# Side-chain replacements in a minibinder against FlgN

A binding site built from helices poses a mixed chemical problem. Its leucines, isoleucines and methionines favor burial, while the polar groups between them need new partners once water is displaced. The flagellar protein FlgN from Paenibacillaceae presents such a surface to the 70-residue minibinder examined here. All structures and effects on binding are computed estimates that remain untested by experiment.

Target sequence: MEQSTFSLLIGQLKQLLLIYRALFTLADEKKQAIIQNHIELINMITMKETKAMKPVPELESSTRSFLTKLQRELGFRPKLKMTLSEMVQLLTDPQQKLELSQLQADLAQVSDKLKQANEHNQQLIQLSLEYVNFSLDVMCGPPEDEVTYKRPTLSNDVQKRTGIYDRRL

Starting binder sequence: SKELNRALKALVAQLAKVRAEIADGGVSPAEIKRSIIELLRILKQVLQAALRFLQDWNDNYDDGGLNKLL

Predicted complex (target, then binder):
């Protein structure tokens, strides 16, 4: 159980990377479930995402602690909120620089892919909401008390909105 | 996700009701229309809960998450 601060830091980052890669896979599966209108599957995947996220706050906190400790061990006064990129610059051992730099790059890539996947899933759900709201409008008319909004008309807005209509239908 | 689970159960129940009304043949078109409107309102609740969950989840990522560490 005697491990260097650097190896403990790497261990935490590798665990974060595994979790974020699993979250990306789940987000991609959720996209397919949304496209297929598989509501029960969307809920099941969402539950798996919640479970996978549970250890993340502690992993992030311990990573911060190891970054602070590593700064002290290298002879520096600890910088508040040091980034992984900044730690790579402080390291003098070429193998440690390479290993941390690669982990930082892998984490950056998966974080960006996950953000993009989640943003896409939000857009898909929002489009589904717009379709449902339109269907309710057609069947029962706009809710008088809640929102002043304009129904689609034939005069001018239909052509600007036909692309949205056609993609929904 | 308790909100989403509750809404999902309501959606499943209302869908079964609409299917039964269509299959029965004795339920009026107006009554079936009202049941479909209720189905759409419940589906709206499900989608709103799912959207809120994703928005809250993304906010937690950006505030204290990996981006600030990188």

In the starting model, the binder's first helix lies against target I39, E40 and N43. Its long second helix runs from target M139 past L129 and N118 toward L107, and its tail forms backbone hydrogen bonds with target L84 and S85. Each variant is made from, and compared with, the best design so far, termed the incumbent.

## L40I

The L40I variant looks equivalent to the starting design in predicted binding. In the second helix, leucine rests on target S135 and L136, whereas isoleucine meets L136 and M139. Binder K33 and Y61 also lose some packing. Either isomer apparently covers this largely nonpolar patch adequately, and the starting design remains the incumbent.

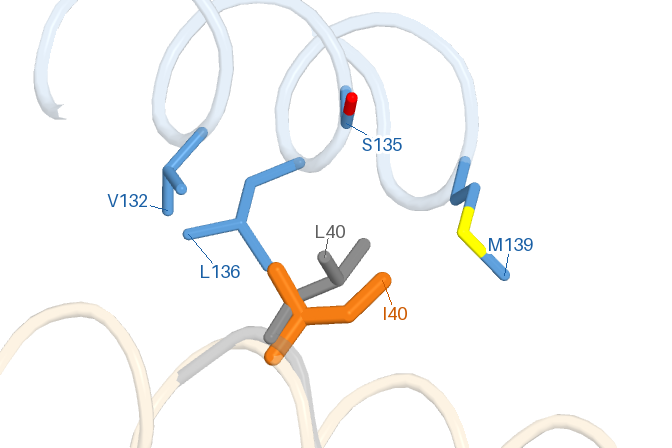
L40I beside target V132, S135, L136 and M139, with the old side chain gray, the new one orange and target residues blue. Dashes in these pictures mark polar contacts in a single prediction; only those that persist from model to model count as bonds in the text.

## K33M and L47K

The change is K33M with L47K, and the predicted hold on the target is far looser. In the incumbent, binder K33 lies against target M139 and hydrogen-bonds to its backbone, while binder L47 covers target S128 and L129. The variant cannot be placed reliably, so its contacts are unknown. Burying a charge at position 47 is a plausible cause, but the replacements are not tested separately. Neither is kept.

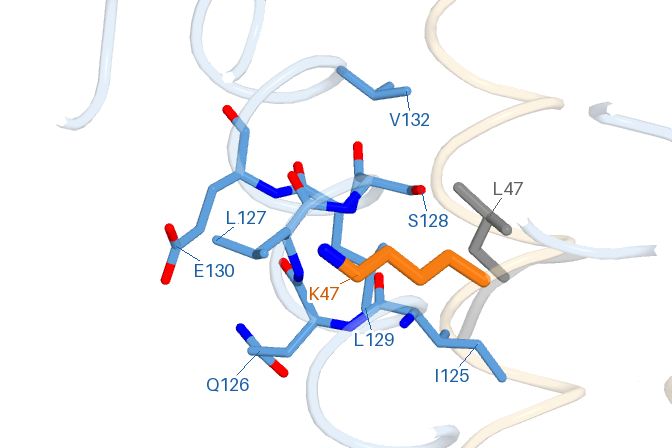
L47K, with the variant superimposed on the earlier design's pose, near target I125, S128, L129 and V132.

## N5S and N67S

N5S and N67S in the binder leave predicted binding as it is. The asparagines, near opposite ends of the chain, hydrogen-bond to target N43 and S111 respectively. The shorter S5 only grazes N43, and S67 has no persistent partner. These bonds may gain little over bonds to water. The incumbent stands.

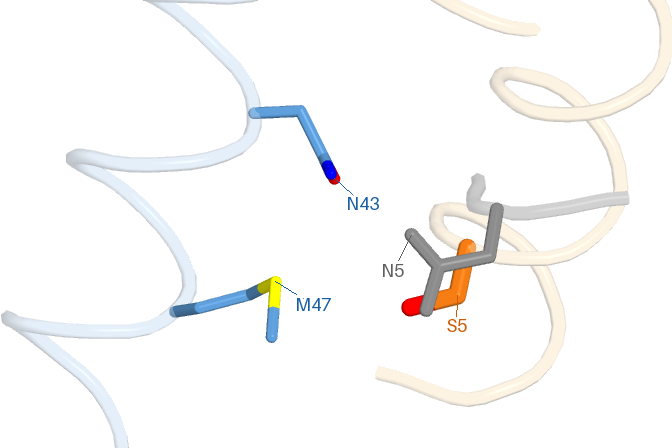
N5S beside target N43 and M47.

## F53S

For the F53S variant, modeled binding probably persists unchanged. Phenylalanine in the second helix lies against target T46, which serine scarcely reaches, while neighboring binder L54 gains contact with target K30. The ring seems dispensable in this setting, although its removal offers no advantage and is not adopted.

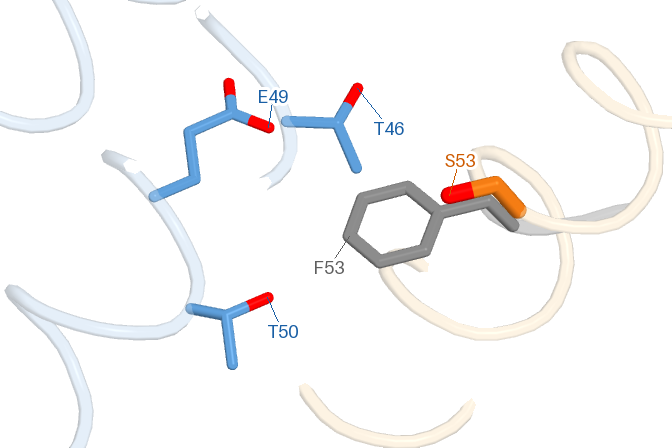
F53S beside target T46, E49 and T50.

## L66R

The L66R variant looks neither better nor worse in the prediction. Near the binder's tail, leucine contacts target Y20 and L107, and its backbone hydrogen-bonds to target E60. Arginine keeps no stable contact. New packing elsewhere may compensate, as binder L40 meets target V132 and binder V46 meets target I42 and N43. Leucine is retained.

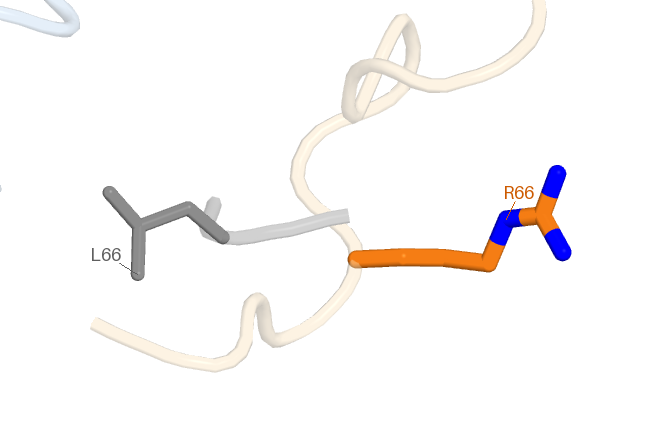
L66R, with the old binder superimposed on the new pose and no target residue close enough to draw.

## S1A and A50V

With S1A and A50V, the computed hold is neither tighter nor looser. Alanine at the binder's amino terminus loses serine's marginal contact with target N43 and M47. At position 50, where alanine only brushes target I125, valine sits against both I42 and I125. Target K115 also gains packing from binder Y61 and a salt bridge from D62. The contacts do not explain why these additions bring no benefit, and the pair is set aside.

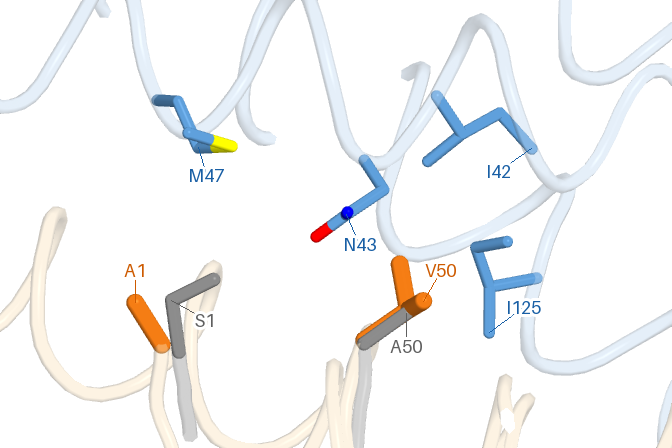
A50V and S1A with target I42, N43, M47 and I125.

## L11Y

L11Y in the binder strengthens predicted binding, and this variant becomes the incumbent. Both residues rest on target I39 from the first helix, but the aromatic ring may cover it more broadly while leaving a hydroxyl available to water. Elsewhere, binder L4 reaches target T46 and binder D62 forms a salt bridge with target K115. That bridge also appears in the preceding, neutral variant, so it is unlikely to explain the gain alone.

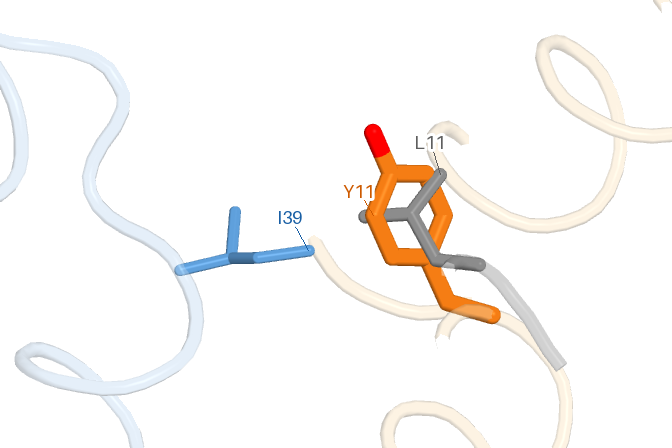
L11Y beside target I39.

## L54G

For the L54G variant, binding is expected to deteriorate sharply. Leucine projects from the second helix onto target N118, N121 and Q122, whereas glycine makes only glancing contact with N118. The interface also rearranges, losing among other contacts the hydrogen bond from binder N5 to target N43. Glycine probably both leaves a gap and destabilizes the helix through its flexible backbone. The incumbent keeps L54.

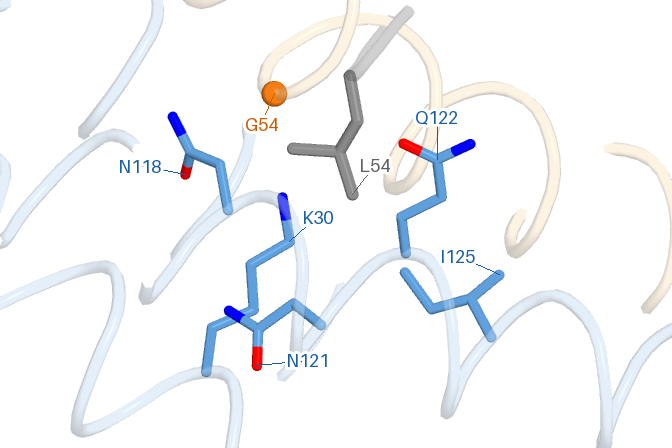
L54G among target K30, N118, N121, Q122 and I125.

## R41V

The R41V variant looks level with the incumbent in predicted binding and is not carried forward. Arginine and valine both lean on target L136 from the second helix. This suggests that the contact uses the hydrocarbon portion of the side chain, with little contribution from the charge.

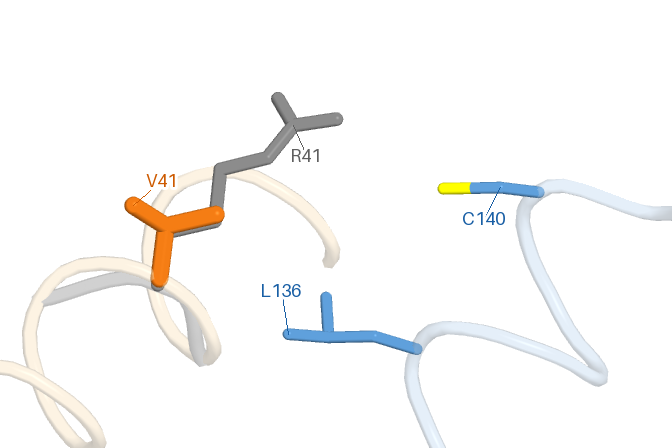
R41V beside target L136 and C140.

## Y61E

The replacement is Y61E, and the modeled hold stays about the same. Late in the second helix, tyrosine contacts target Y20, S111 and K115 and hydrogen-bonds to S111. Glutamate keeps the Y20 contact and hydrogen-bonds to that residue instead. One polar arrangement appears to substitute for the other, and tyrosine stays.

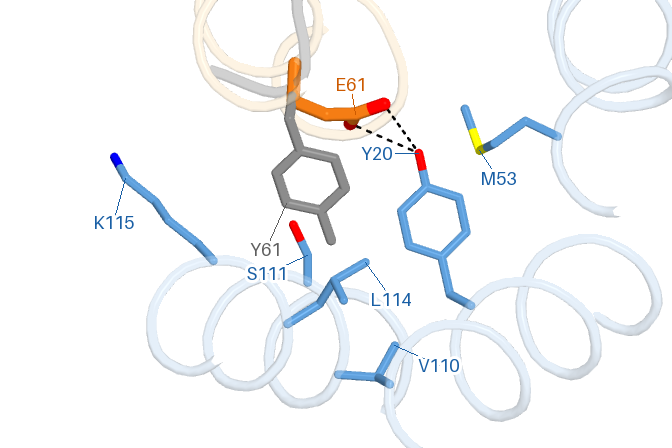
Y61E with target Y20, M53, S111, L114 and K115.

## W57I and D62I

Together, W57I and D62I strengthen predicted binding, and both join Y11 in the incumbent. Tryptophan at binder position 57 spans target L23, E49, M53 and L114, while isoleucine touches only M53. At position 62, a salt bridge to target K115 gives way to packing against L114 and K115.

Elsewhere, binder L47 gains target I125, binder F53 gains target M53, and binder N58 hydrogen-bonds to the backbone of target K115, although binder Y61 loses target S111. A smaller residue at 57 may let the helix settle while I62 takes over the covering of L114, but neither replacement can be credited individually.

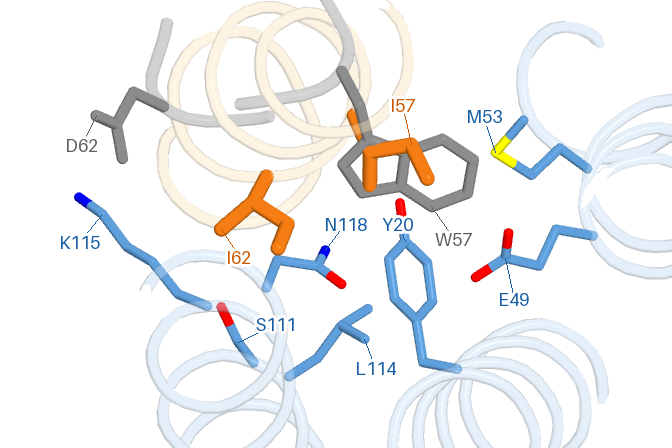
W57I and D62I with target E49, M53, L114, K115 and N118.

## R41K and N67S

For the variant carrying R41K and N67S, computed binding is essentially unchanged. Lysine preserves both arginine's charge and its contact with target L136. Serine gives up asparagine's hydrogen bond to target S111 and remains just within reach of it, again suggesting that this bond contributes little. Neither replacement is adopted.

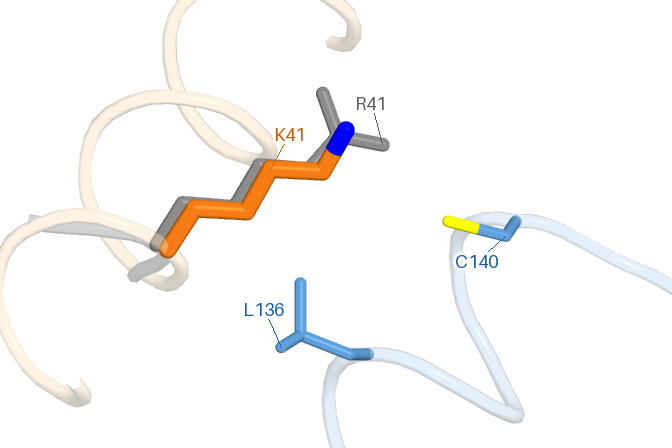
R41K beside target L136 and C140.

## Q48V

The Q48V variant looks like an even exchange in the prediction. Glutamine and valine each rest against target L129 from the second helix. A nonpolar side chain suits a leucine neighbor in principle, but valine finds no additional partner, and the incumbent keeps glutamine.

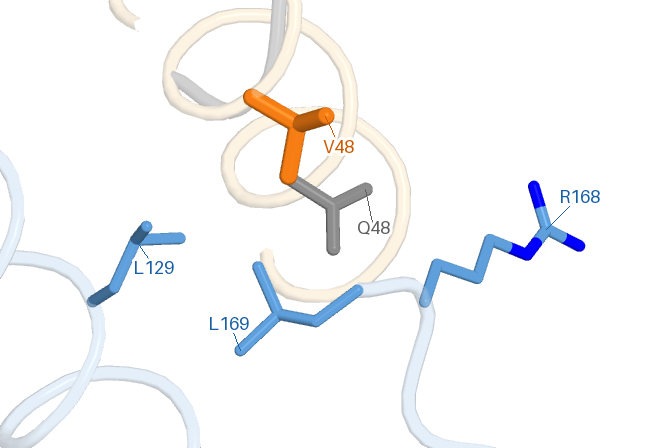
Q48V with target L129, R168 and L169.

## L8A

With L8A, the predicted hold on the target is tighter, and the replacement enters the incumbent. Leucine in the first helix contacts target I39, E40 and N43, whereas alanine retains only N43. Binder N5 now packs against target N43 and binder V12 against target E40, while binder L4 and N58 lose some contacts. Alanine favors helices, and its small size may seat this one more comfortably against a partly polar surface.

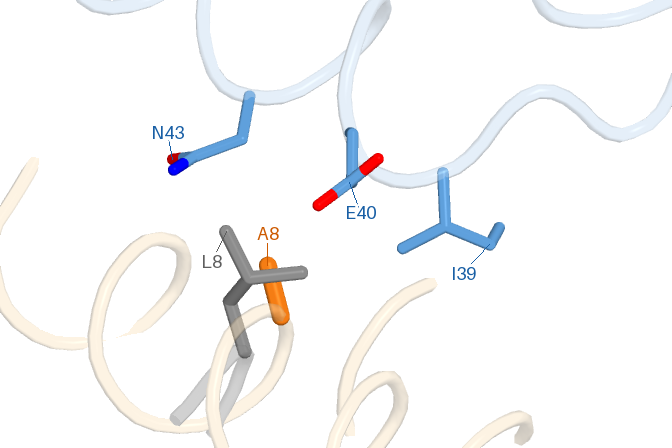
L8A beside target I39, E40 and N43.

## L51E

L51E in the binder leaves expected binding where it is. Leucine in the second helix covers target Q122, I125 and Q126. Glutamate still meets I125 and hydrogen-bonds to Q122, which also gains a bond from binder Q55. Because glutamines flank this patch, polar bonding plausibly offsets the reduced packing. The incumbent retains leucine.

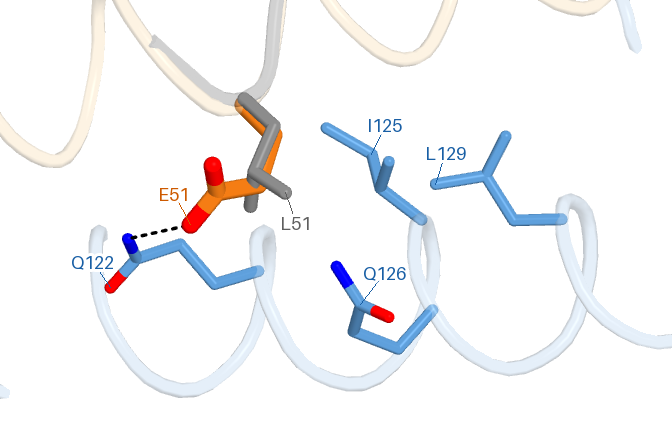
L51E with target Q122, I125, Q126 and L129.

## L54D and K68P

For the variant combining L54D and K68P, modeled binding probably holds steady. Binder L54 contacts target N118, N121 and Q122. Aspartate keeps Q122 and forms a salt bridge with target K30, but also approaches the negative charge of target E49, so attraction and repulsion may roughly cancel. Near the binder's end, proline at 68 only skims target R64 and T83, as lysine does. The pair is not carried forward.

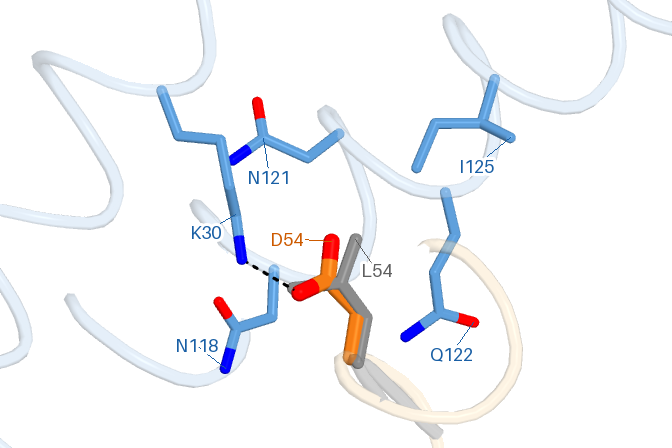
L54D among target K30, N118, N121, Q122 and I125.

## L43F and V46N

The variant with L43F and V46N looks like a step backward in predicted binding. In the second helix, L43 lies against target I39 and V132, and phenylalanine keeps both while adding target N37. Asparagine at 46 meets target I39, as valine does. The ring may crowd this nonpolar junction, or the amide may shed water without gaining a hydrogen bond. The two effects cannot be separated, and the incumbent stands.

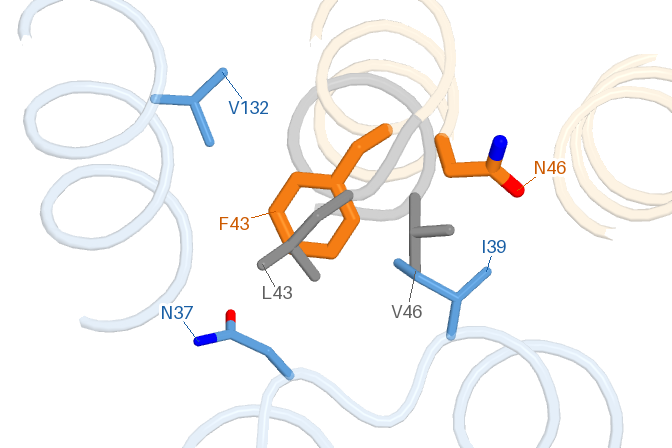
L43F and V46N beside target N37, I39 and V132.

## The design with L8A, L11Y, W57I and D62I

The best design in the series carries these four replacements and ranks far above the start in predicted binding, with a confidently modeled interface.

Final binder sequence: SKELNRAAKAYVAQLAKVRAEIADGGVSPAEIKRSIIELLRILKQVLQAALRFLQDINDNYIDGGLNKLL

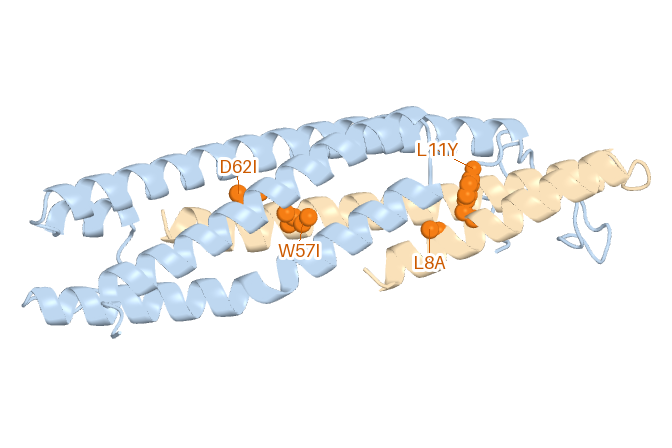
The whole final complex, with the target pale blue, the binder pale orange and side chains that differ from the start shown as orange spheres.

The predictions favor a long helix with a largely aliphatic binding face. Binder I36, I37, L40, L43 and L47 follow the target from M139 to I125, while binder L43 and V46 meet target I39. Farther along, isoleucines at binder positions 57 and 62 are favored as a pair, against target M53, L114 and K115. The first helix does best with a small residue at 8, facing target N43, and tyrosine at 11, over target I39. The tail's backbone bonds to target L84 and S85 are present in both starting and final models, although no variant tests them directly.

Binder positions 5, 41, 48, 53, 61, 66 and 67 tolerate the replacements tried, and 51 and 54 accept acidic side chains that find polar partners. The predictions argue most directly against glycine at 54. They also disfavor K33M with L47K and L43F with V46N, which suggests keeping the nonpolar stretch at 43, 46 and 47 free of charge, unpaired polar groups and added bulk.